# Minibinder variants against an Alteromonadaceae DUF3806 domain-containing protein

Target sequence: MNQAEITKLMEESAHDAVKYINEEYAVELDYSVESIAQIDKAILWSIAKLKDETDRKQDFIFVICNMLGAYMGETFRKHIGGEWIYDNSDPSAPTVMLAFSGHTFAFPGICYQKLVVDVNTNVRRYFELAISNVTQ

Starting binder: MKTEEEKTDFAKLIDRSKNRWVKVLSRVFRDNGADVTPEMIKKLYENVSDIMINIFPNAGEKYEPKGRR

Modelled complex:
Amino acid sequence: MNQAEITKLMEESAHDAVKYINEEYAVELDYSVESIAQIDKAILWSIAKLKDETDRKQDFIFVICNMLGAYMGETFRKHIGGEWIYDNSDPSAPTVMLAFSGHTFAFPGICYQKLVVDVNTNVRRYFELAISNVTQ
Amino acid sequence: MKTEEEKTDFAKLIDRSKNRWVKVLSRVFRDNGADVTPEMIKKLYENVSDIMINIFPNAGEKYEPKGRR
Repeated sequence: MNQAEITKLMEESAHDAVKYINEEYAVELDYSVESIAQIDKAILWSIAKLKDETDRKQDFIFVICNMLGAYMGETFRKHIGGEWIYDNSDPSAPTVMLAFSGHTFAFPGICYQKLVVDVNTNVRRYFELAISNVTQ
Repeated sequence: MKTEEEKTDFAKLIDRSKNRWVKVLSRVFRDNGADVTPEMIKKLYENVSDIMINIFPNAGEKYEPKGRR
């Protein structure tokens, strides 16, 4: 897997999130740590839209999780550091993760958990814990 | 009818995102010696969302930071 290609993919996906959230909800995502609270809100808005989706439900889930997770990861990279990795060590569960200082974080996965699995998932808390784990 | 225009904007976002992933995955397949044809690219485009969604739930559980104080 080409490292530069996965990084570019995630950078572009994060820019999609910035554009989409601004156009849809008049909210400015500025890559600040504080803006991560808006990702929890964006997922709640996406749950409402998902109820209307009949034909492209899986595509919608994929796009939302990928772009919002990419935004979280790029925000983390900007303030802390790290690199995107493609982990296929388990062939049944390959993943895209942010790796930093011996830690890995699944930002698209935590978005999926809130969107699909458990609306009470706190994406901001996951992000704050990720920062805490690497900054002591 | 604004719903239809909104879905069209969403459709463009979906297609752009899927095409980015198809491009990256196609490159990986070619680098590993696969003969990637236009028909295979089209099938990958049709399936990439299902493939990627299957790996999101495991990642969330597998890499959750522990956060009890």

All structures and effects on binding reported here came from computational prediction, not from laboratory measurement.

## The first helix and its surroundings

Step 1 combined F10D, L13P and E64S in the starting binder, the first incumbent. F10 had packed on target Y20 and F60, and L13 on target D16, Y20, V63 and M67; E64 had no stable partner. The variant was inferior by the score and could not be placed confidently. A charge on a hydrophobic patch and a proline within a helix were both plausible causes.

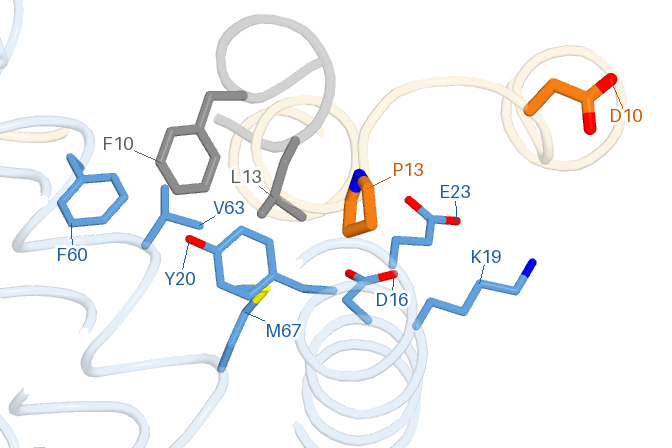
Binder mutations L13P and F10D near target Y20, F60, V63 and M67, with old side chains gray, new ones orange and target residues blue. Here and below, any dashes link polar atoms that lie close in one sampled model; the description keeps to bonds found in a majority of the models.

Step 2 introduced I14D, V28W and K62H. I14 had rested against target R56, D59 and V63, and V28 against target M1, while K62 made no lasting contact. The set was expected to reduce affinity sharply, and no reliable pose emerged. Aspartate beside target D59 may have been repelled, although the bulky tryptophan could also have contributed.

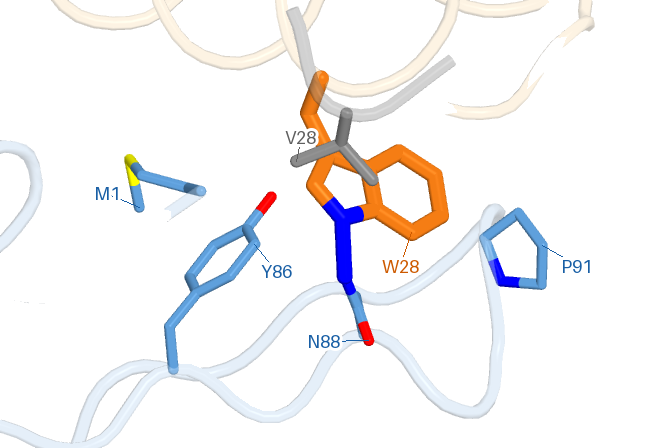
Binder V28W with target M1, Y86, N88 and P91.

K18H, D50L and P65K made up step 3. K18 had formed a salt bridge with target D59 and packed on target F62; D50 had grazed target Q58, and P65 had met target L129. The result was inferior by the score, with an uncertain binding mode. Histidine, shorter and mostly neutral, probably could not maintain the salt bridge.

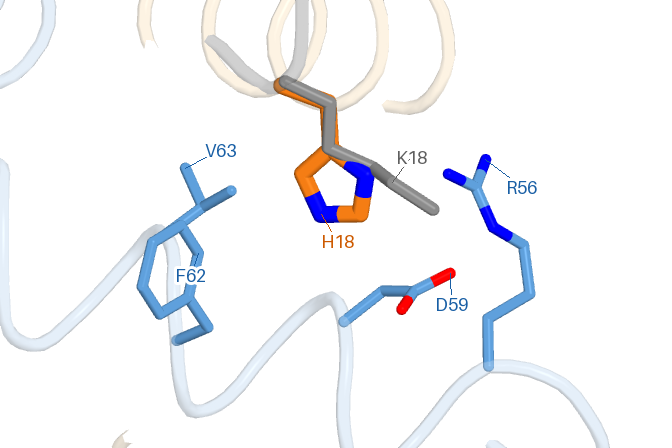
Binder K18H beside target R56, D59, F62 and V63.

Step 4 tested S17Q, R27D and D50E. S17 had brushed target F62 and V63, R27 had paired with target E5, and D50 had just reached target Q58. Predicted affinity was essentially unchanged, so the incumbent stayed. Binder Q17 hydrogen-bonded to target D16 and N66 and packed on target F62 and V63, while binder E50 leaned on target Q58. Loss of the salt bridge at position 27 may have offset these gains.

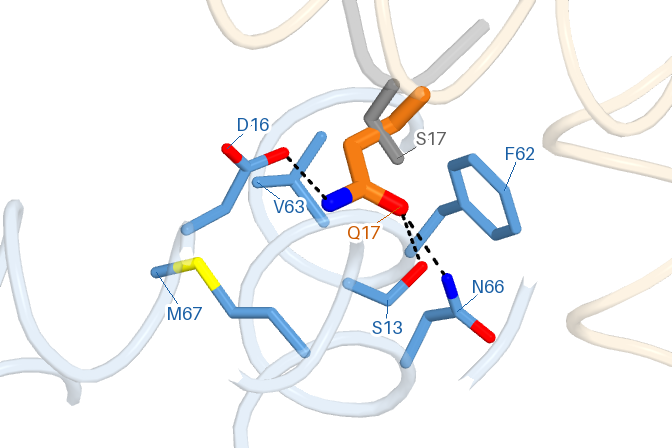
Binder S17Q among target D16, F62, V63 and N66.

Step 5 made the mutations R16V, K18L and R20I. All three original residues had formed salt bridges: R16 with target D16, K18 with target D59, and R20 with target E12 and D16. The combination was expected to reduce affinity and gave no dependable complex. Hydrocarbon side chains presumably left these acidic groups without their partners.

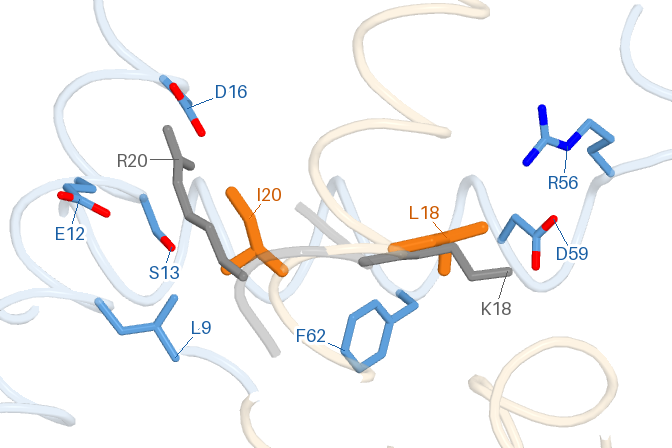
Binder K18L and R20I facing target L9, E12, D16 and D59.

## Both helices and the adjoining loop

Step 6 comprised N58L, A59I and K66N, at positions that had touched target A93, T95 and, marginally, N133, respectively. The score barely moved, and the mutations were not kept. Binder I59 reached target A106 as well as T95, L58 lost steady contact, and N66 skimmed target L129. Small gains and losses may have cancelled.

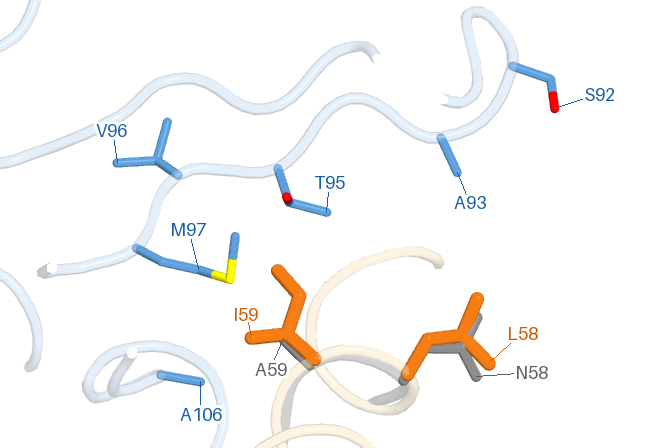
Binder A59I and N58L near target A93, T95 and A106.

In step 7, F10I and K18F accompanied I53A. F10 had contacted target Y20 and F60, K18 target D59 and F62, and I53 target Q58, I61, F62 and Y112. By the score the variant was inferior, and its placement was unresolved. A lost charge pair and reduced packing from the small alanine were both possible explanations.

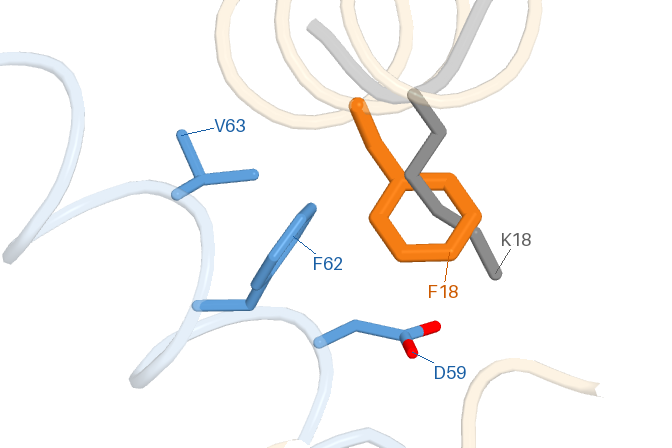
Binder K18F with target D59, F62 and V63.

Step 8 examined E64G alone, at a loop position without a steady target contact. The mutation was expected to reduce affinity, and no trustworthy pose was obtained. The contacts did not explain this result.

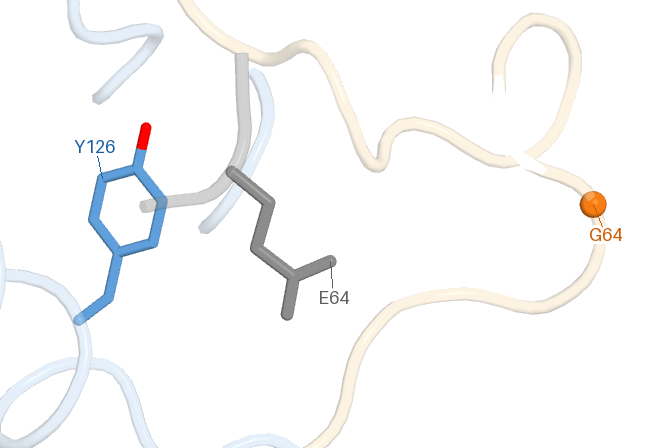
Binder E64G near target Y126, with the variant laid onto the earlier design's pose.

Step 9, M52L, altered a second-helix residue that had packed on target F62. The variant scored level with the incumbent and was set aside. Leucine kept that contact, although binder F56 lost its own with target F62. Either aliphatic side chain appeared adequate here.

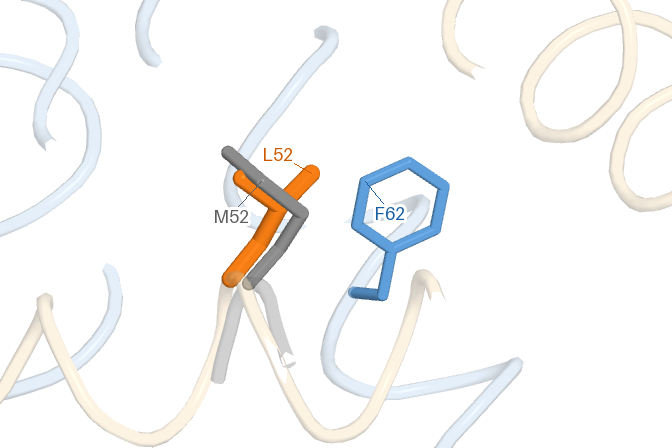
Binder M52L against target F62.

Step 10 joined F10Y, L13R and F56S. F10 and L13 had covered the patch around target Y20, F60, V63 and M67, while F56 had met target F62, C65, P108 and Y112. Reduced affinity was predicted, without a confident arrangement of the chains. Added polarity at two largely hydrophobic sites was a likely cause, though no single mutation could be blamed.

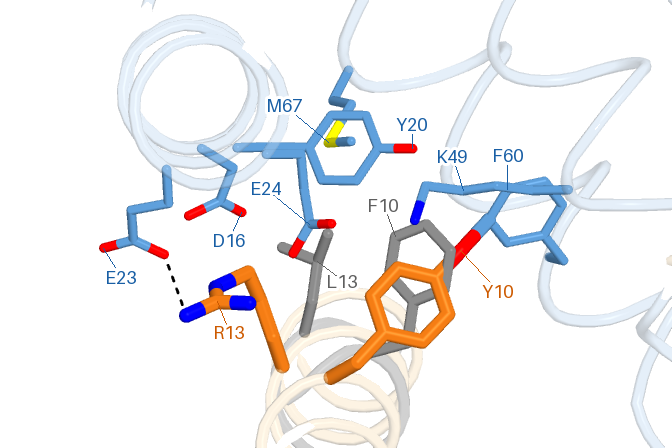
Binder L13R and F10Y near target D16, Y20, F60 and M67.

Step 11 applied I14R, R27Y and F56L. I14 had lain against target R56, D59 and V63, R27 had bridged to target E5, and F56 had occupied the site around target C65 and Y112. No clear change in affinity was expected, and the incumbent stood. Binder R14 still packed on target D59 and V63, Y27 met target M1, and L56 retained target P108 and Y112. Target R56 switched its salt bridge from binder D15 to D50. Arginine's long aliphatic stem may have stood in for isoleucine.

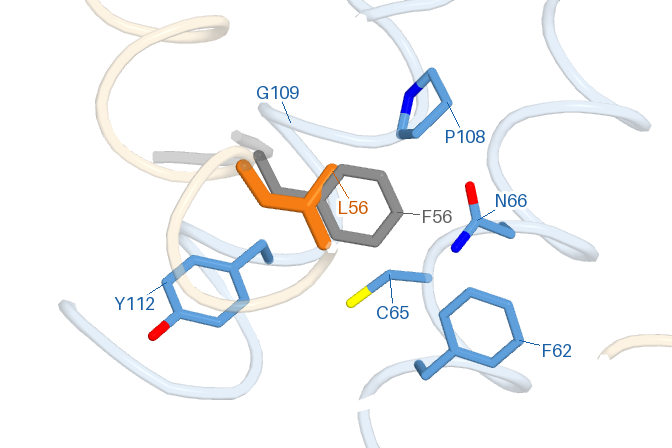
Binder F56L amid target F62, C65, P108 and Y112.

Step 12 changed only that phenylalanine, through F56M. The outcome was again neutral by the score, and the mutation was not adopted. Methionine kept target C65 and Y112 but not F62 or P108, suggesting that a hydrophobic side chain sufficed without an aromatic ring.

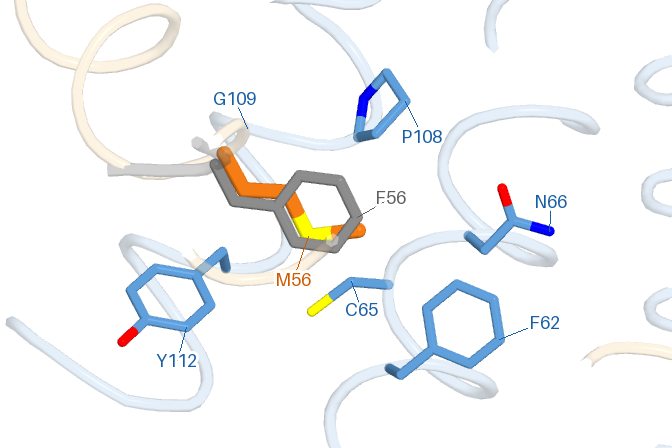
Binder F56M with target F62, C65, P108 and Y112.

## The C-terminal tail and the first helix

Step 13 introduced R68L at a tail position that had made no persistent target contact. The mutation was expected to enhance affinity, and this variant became the incumbent. Binder L68 packed on target R125, Y126 and L129. Binder P65 also gained target F105 and A130, and binder S17 settled on target F62. Leucine probably anchored the tail on a hydrophobic surface where target R125 would have disfavored another arginine.

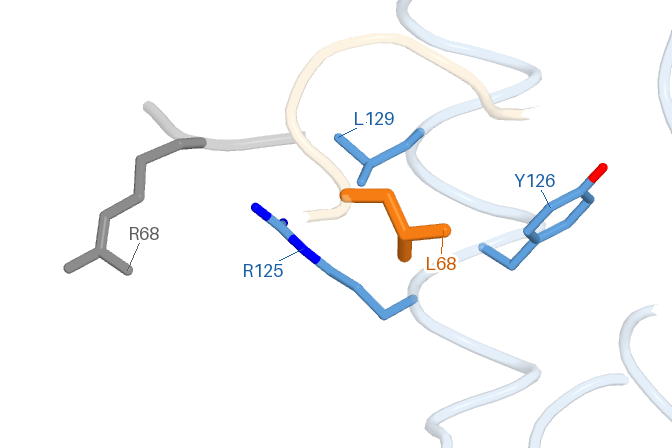
Binder R68L beside target R125, Y126 and L129, with the old binder laid onto the new pose.

Step 14 added K18Y, replacing the lysine that had paired with target D59 and rested on target F62. The variant was far inferior by the score and had no credible pose. This single mutation implicated position 18 directly, most likely because a bulky, neutral ring could not replace the charge pair.

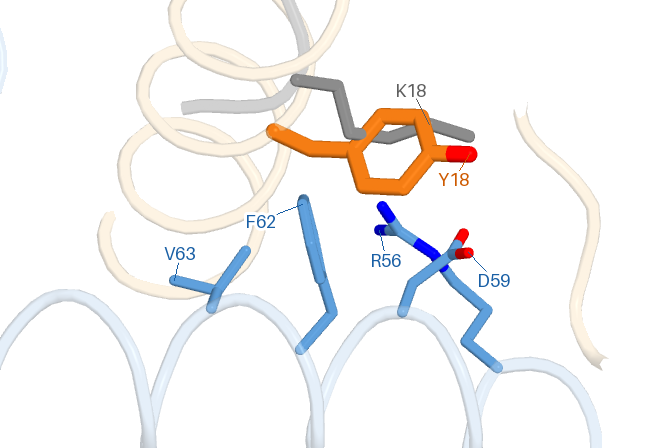
Binder K18Y among target R56, D59, F62 and V63.

Step 15 combined A11E, N19S and K66N. A11 had grazed target R56, N19 had lacked a stable partner, and K66 had made a backbone hydrogen bond to target N133. Together they were expected to reduce affinity. Binder E11 and S19 gained nothing, and N66 only brushed target N133. Binder I55 picked up target A93, while binder F56 traded target N66 for Y112. These modest shifts did not establish a cause.

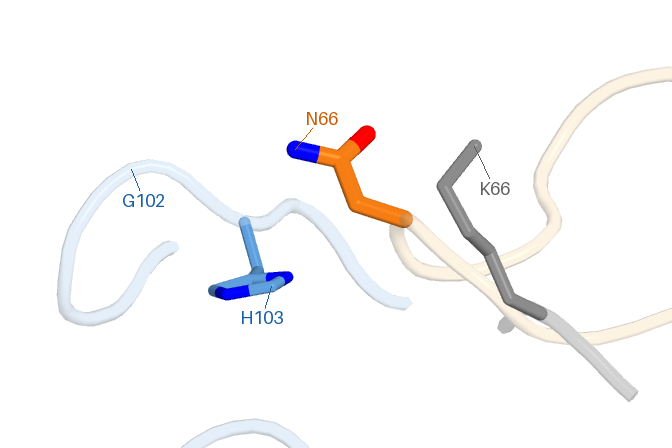
Binder K66N near target G102 and H103, with the old binder laid onto the new pose.

## The second helix at target Y112

Step 16 brought I53M, P57V and K66S into the R68L incumbent. I53 had packed on target Q58, I61, F62 and Y112, P57 had touched target Y112, and K66 had bonded to target N133. The variant was far superior by the score, and all three mutations were carried forward. Binder M53 and V57 kept the same partners, whereas S66 had none, so the bond to target N133 appeared dispensable. Binder N58 gained target A93 and a hydrogen bond to the backbone of target P94, and binder V24 reached target I6, although binder Y63 and P65 lost contacts. Removing proline may have let the helix settle more favorably, but that effect was not isolated.

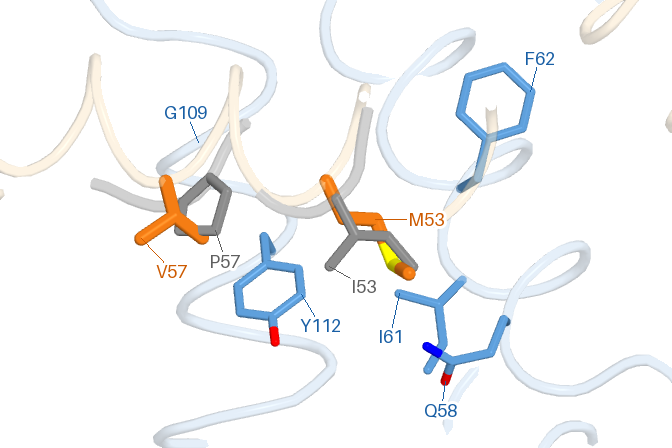
Binder I53M and P57V against target Q58, I61, F62 and Y112.

Step 17 tested M53I, V57K and E64G. M53 had contacted target Q58, I61, F62 and Y112, V57 had met target Y112, and E64 had remained unengaged. Enhanced affinity was expected, and the variant replaced the incumbent. Binder I53 and K57 preserved that packing, and G64 lightly touched target I110 and Y126. Binder Y63 regained target M97 and exchanged packing on target Y126 for a backbone hydrogen bond. Because E64G alone had been unfavorable in step 8, either its effect depended on the altered surroundings or the other mutations outweighed it.

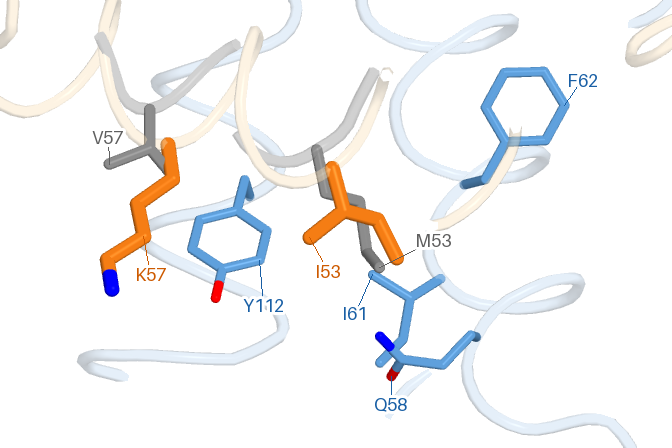
Binder M53I and V57K with target Q58, I61, F62 and Y112.

## The target's N-terminal helix, D59 and strands

Step 18, V24E, changed a residue that had packed on target E5 and L9. Predicted affinity stayed about the same, and valine was retained. Glutamate kept both contacts and, along with binder W21, reached target M1. Repulsion from target E5 may have balanced the extra packing.

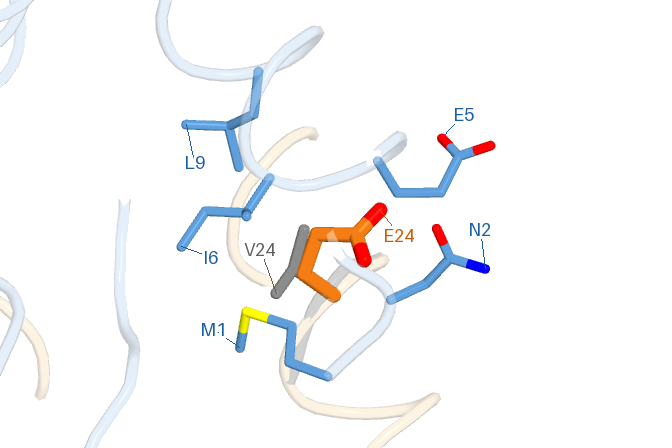
Binder V24E near target M1, E5 and L9.

Step 19 comprised K18R, D31L and Y63N. K18 had engaged target D59 and F62, D31 had been free, and Y63 had packed on target M97 and T104, with a backbone hydrogen bond to target Y126. The variant was comparable by the score and was not kept. Binder R18 preserved the salt bridge and packing despite nearby target R56, and L31 grazed target M1. Binder N63 held target M97 and Y126 and hydrogen-bonded to target T104. Conserved charge and new polar contacts probably accounted for the tolerance.

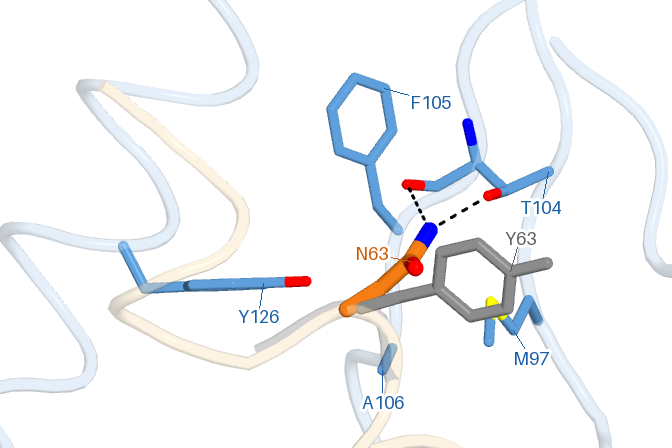
Binder Y63N beside target M97, T104 and Y126.

## The whole interface

The step 17 variant was the best overall and far superior to the start by the score. It carried P57K, E64G, K66S and R68L, and its interface was predicted with confidence.

Final binder: MKTEEEKTDFAKLIDRSKNRWVKVLSRVFRDNGADVTPEMIKKLYENVSDIMINIFKNAGEKYGPSGLR

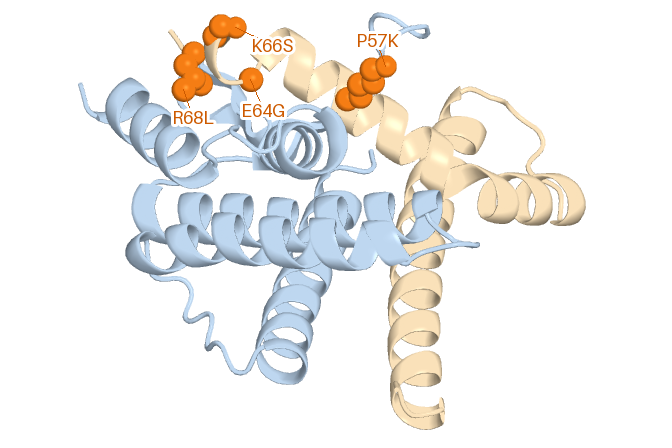
The final complex, with the target pale blue, the binder pale orange and side chains that differ from the start as orange spheres.

On the binder's first helix, the predictions favored hydrophobic F10 and L13 over target Y20, F60, V63 and M67, and basic R16 and R20 opposite target E12 and D16. Position 18 suited lysine or arginine paired with target D59. Binder W21, never varied, packed between target I6, L9, M10, F62 and V96.

On the second helix, they favored sizeable hydrophobic residues at positions 52, 53 and 56, around target F62, C65 and Y112, and the leading designs had valine or lysine instead of proline at 57. In the tail, leucine at 68 against target Y126 and L129 gave the only predicted gain traced to one mutation.

The predictions argued against a neutral residue at binder position 18, especially tyrosine. Less certainly, since the mutations came in groups, they disfavored aspartate at 10 or 14, proline or arginine at 13, loss of charge at 16 and 20, and small side chains at 53 or 56.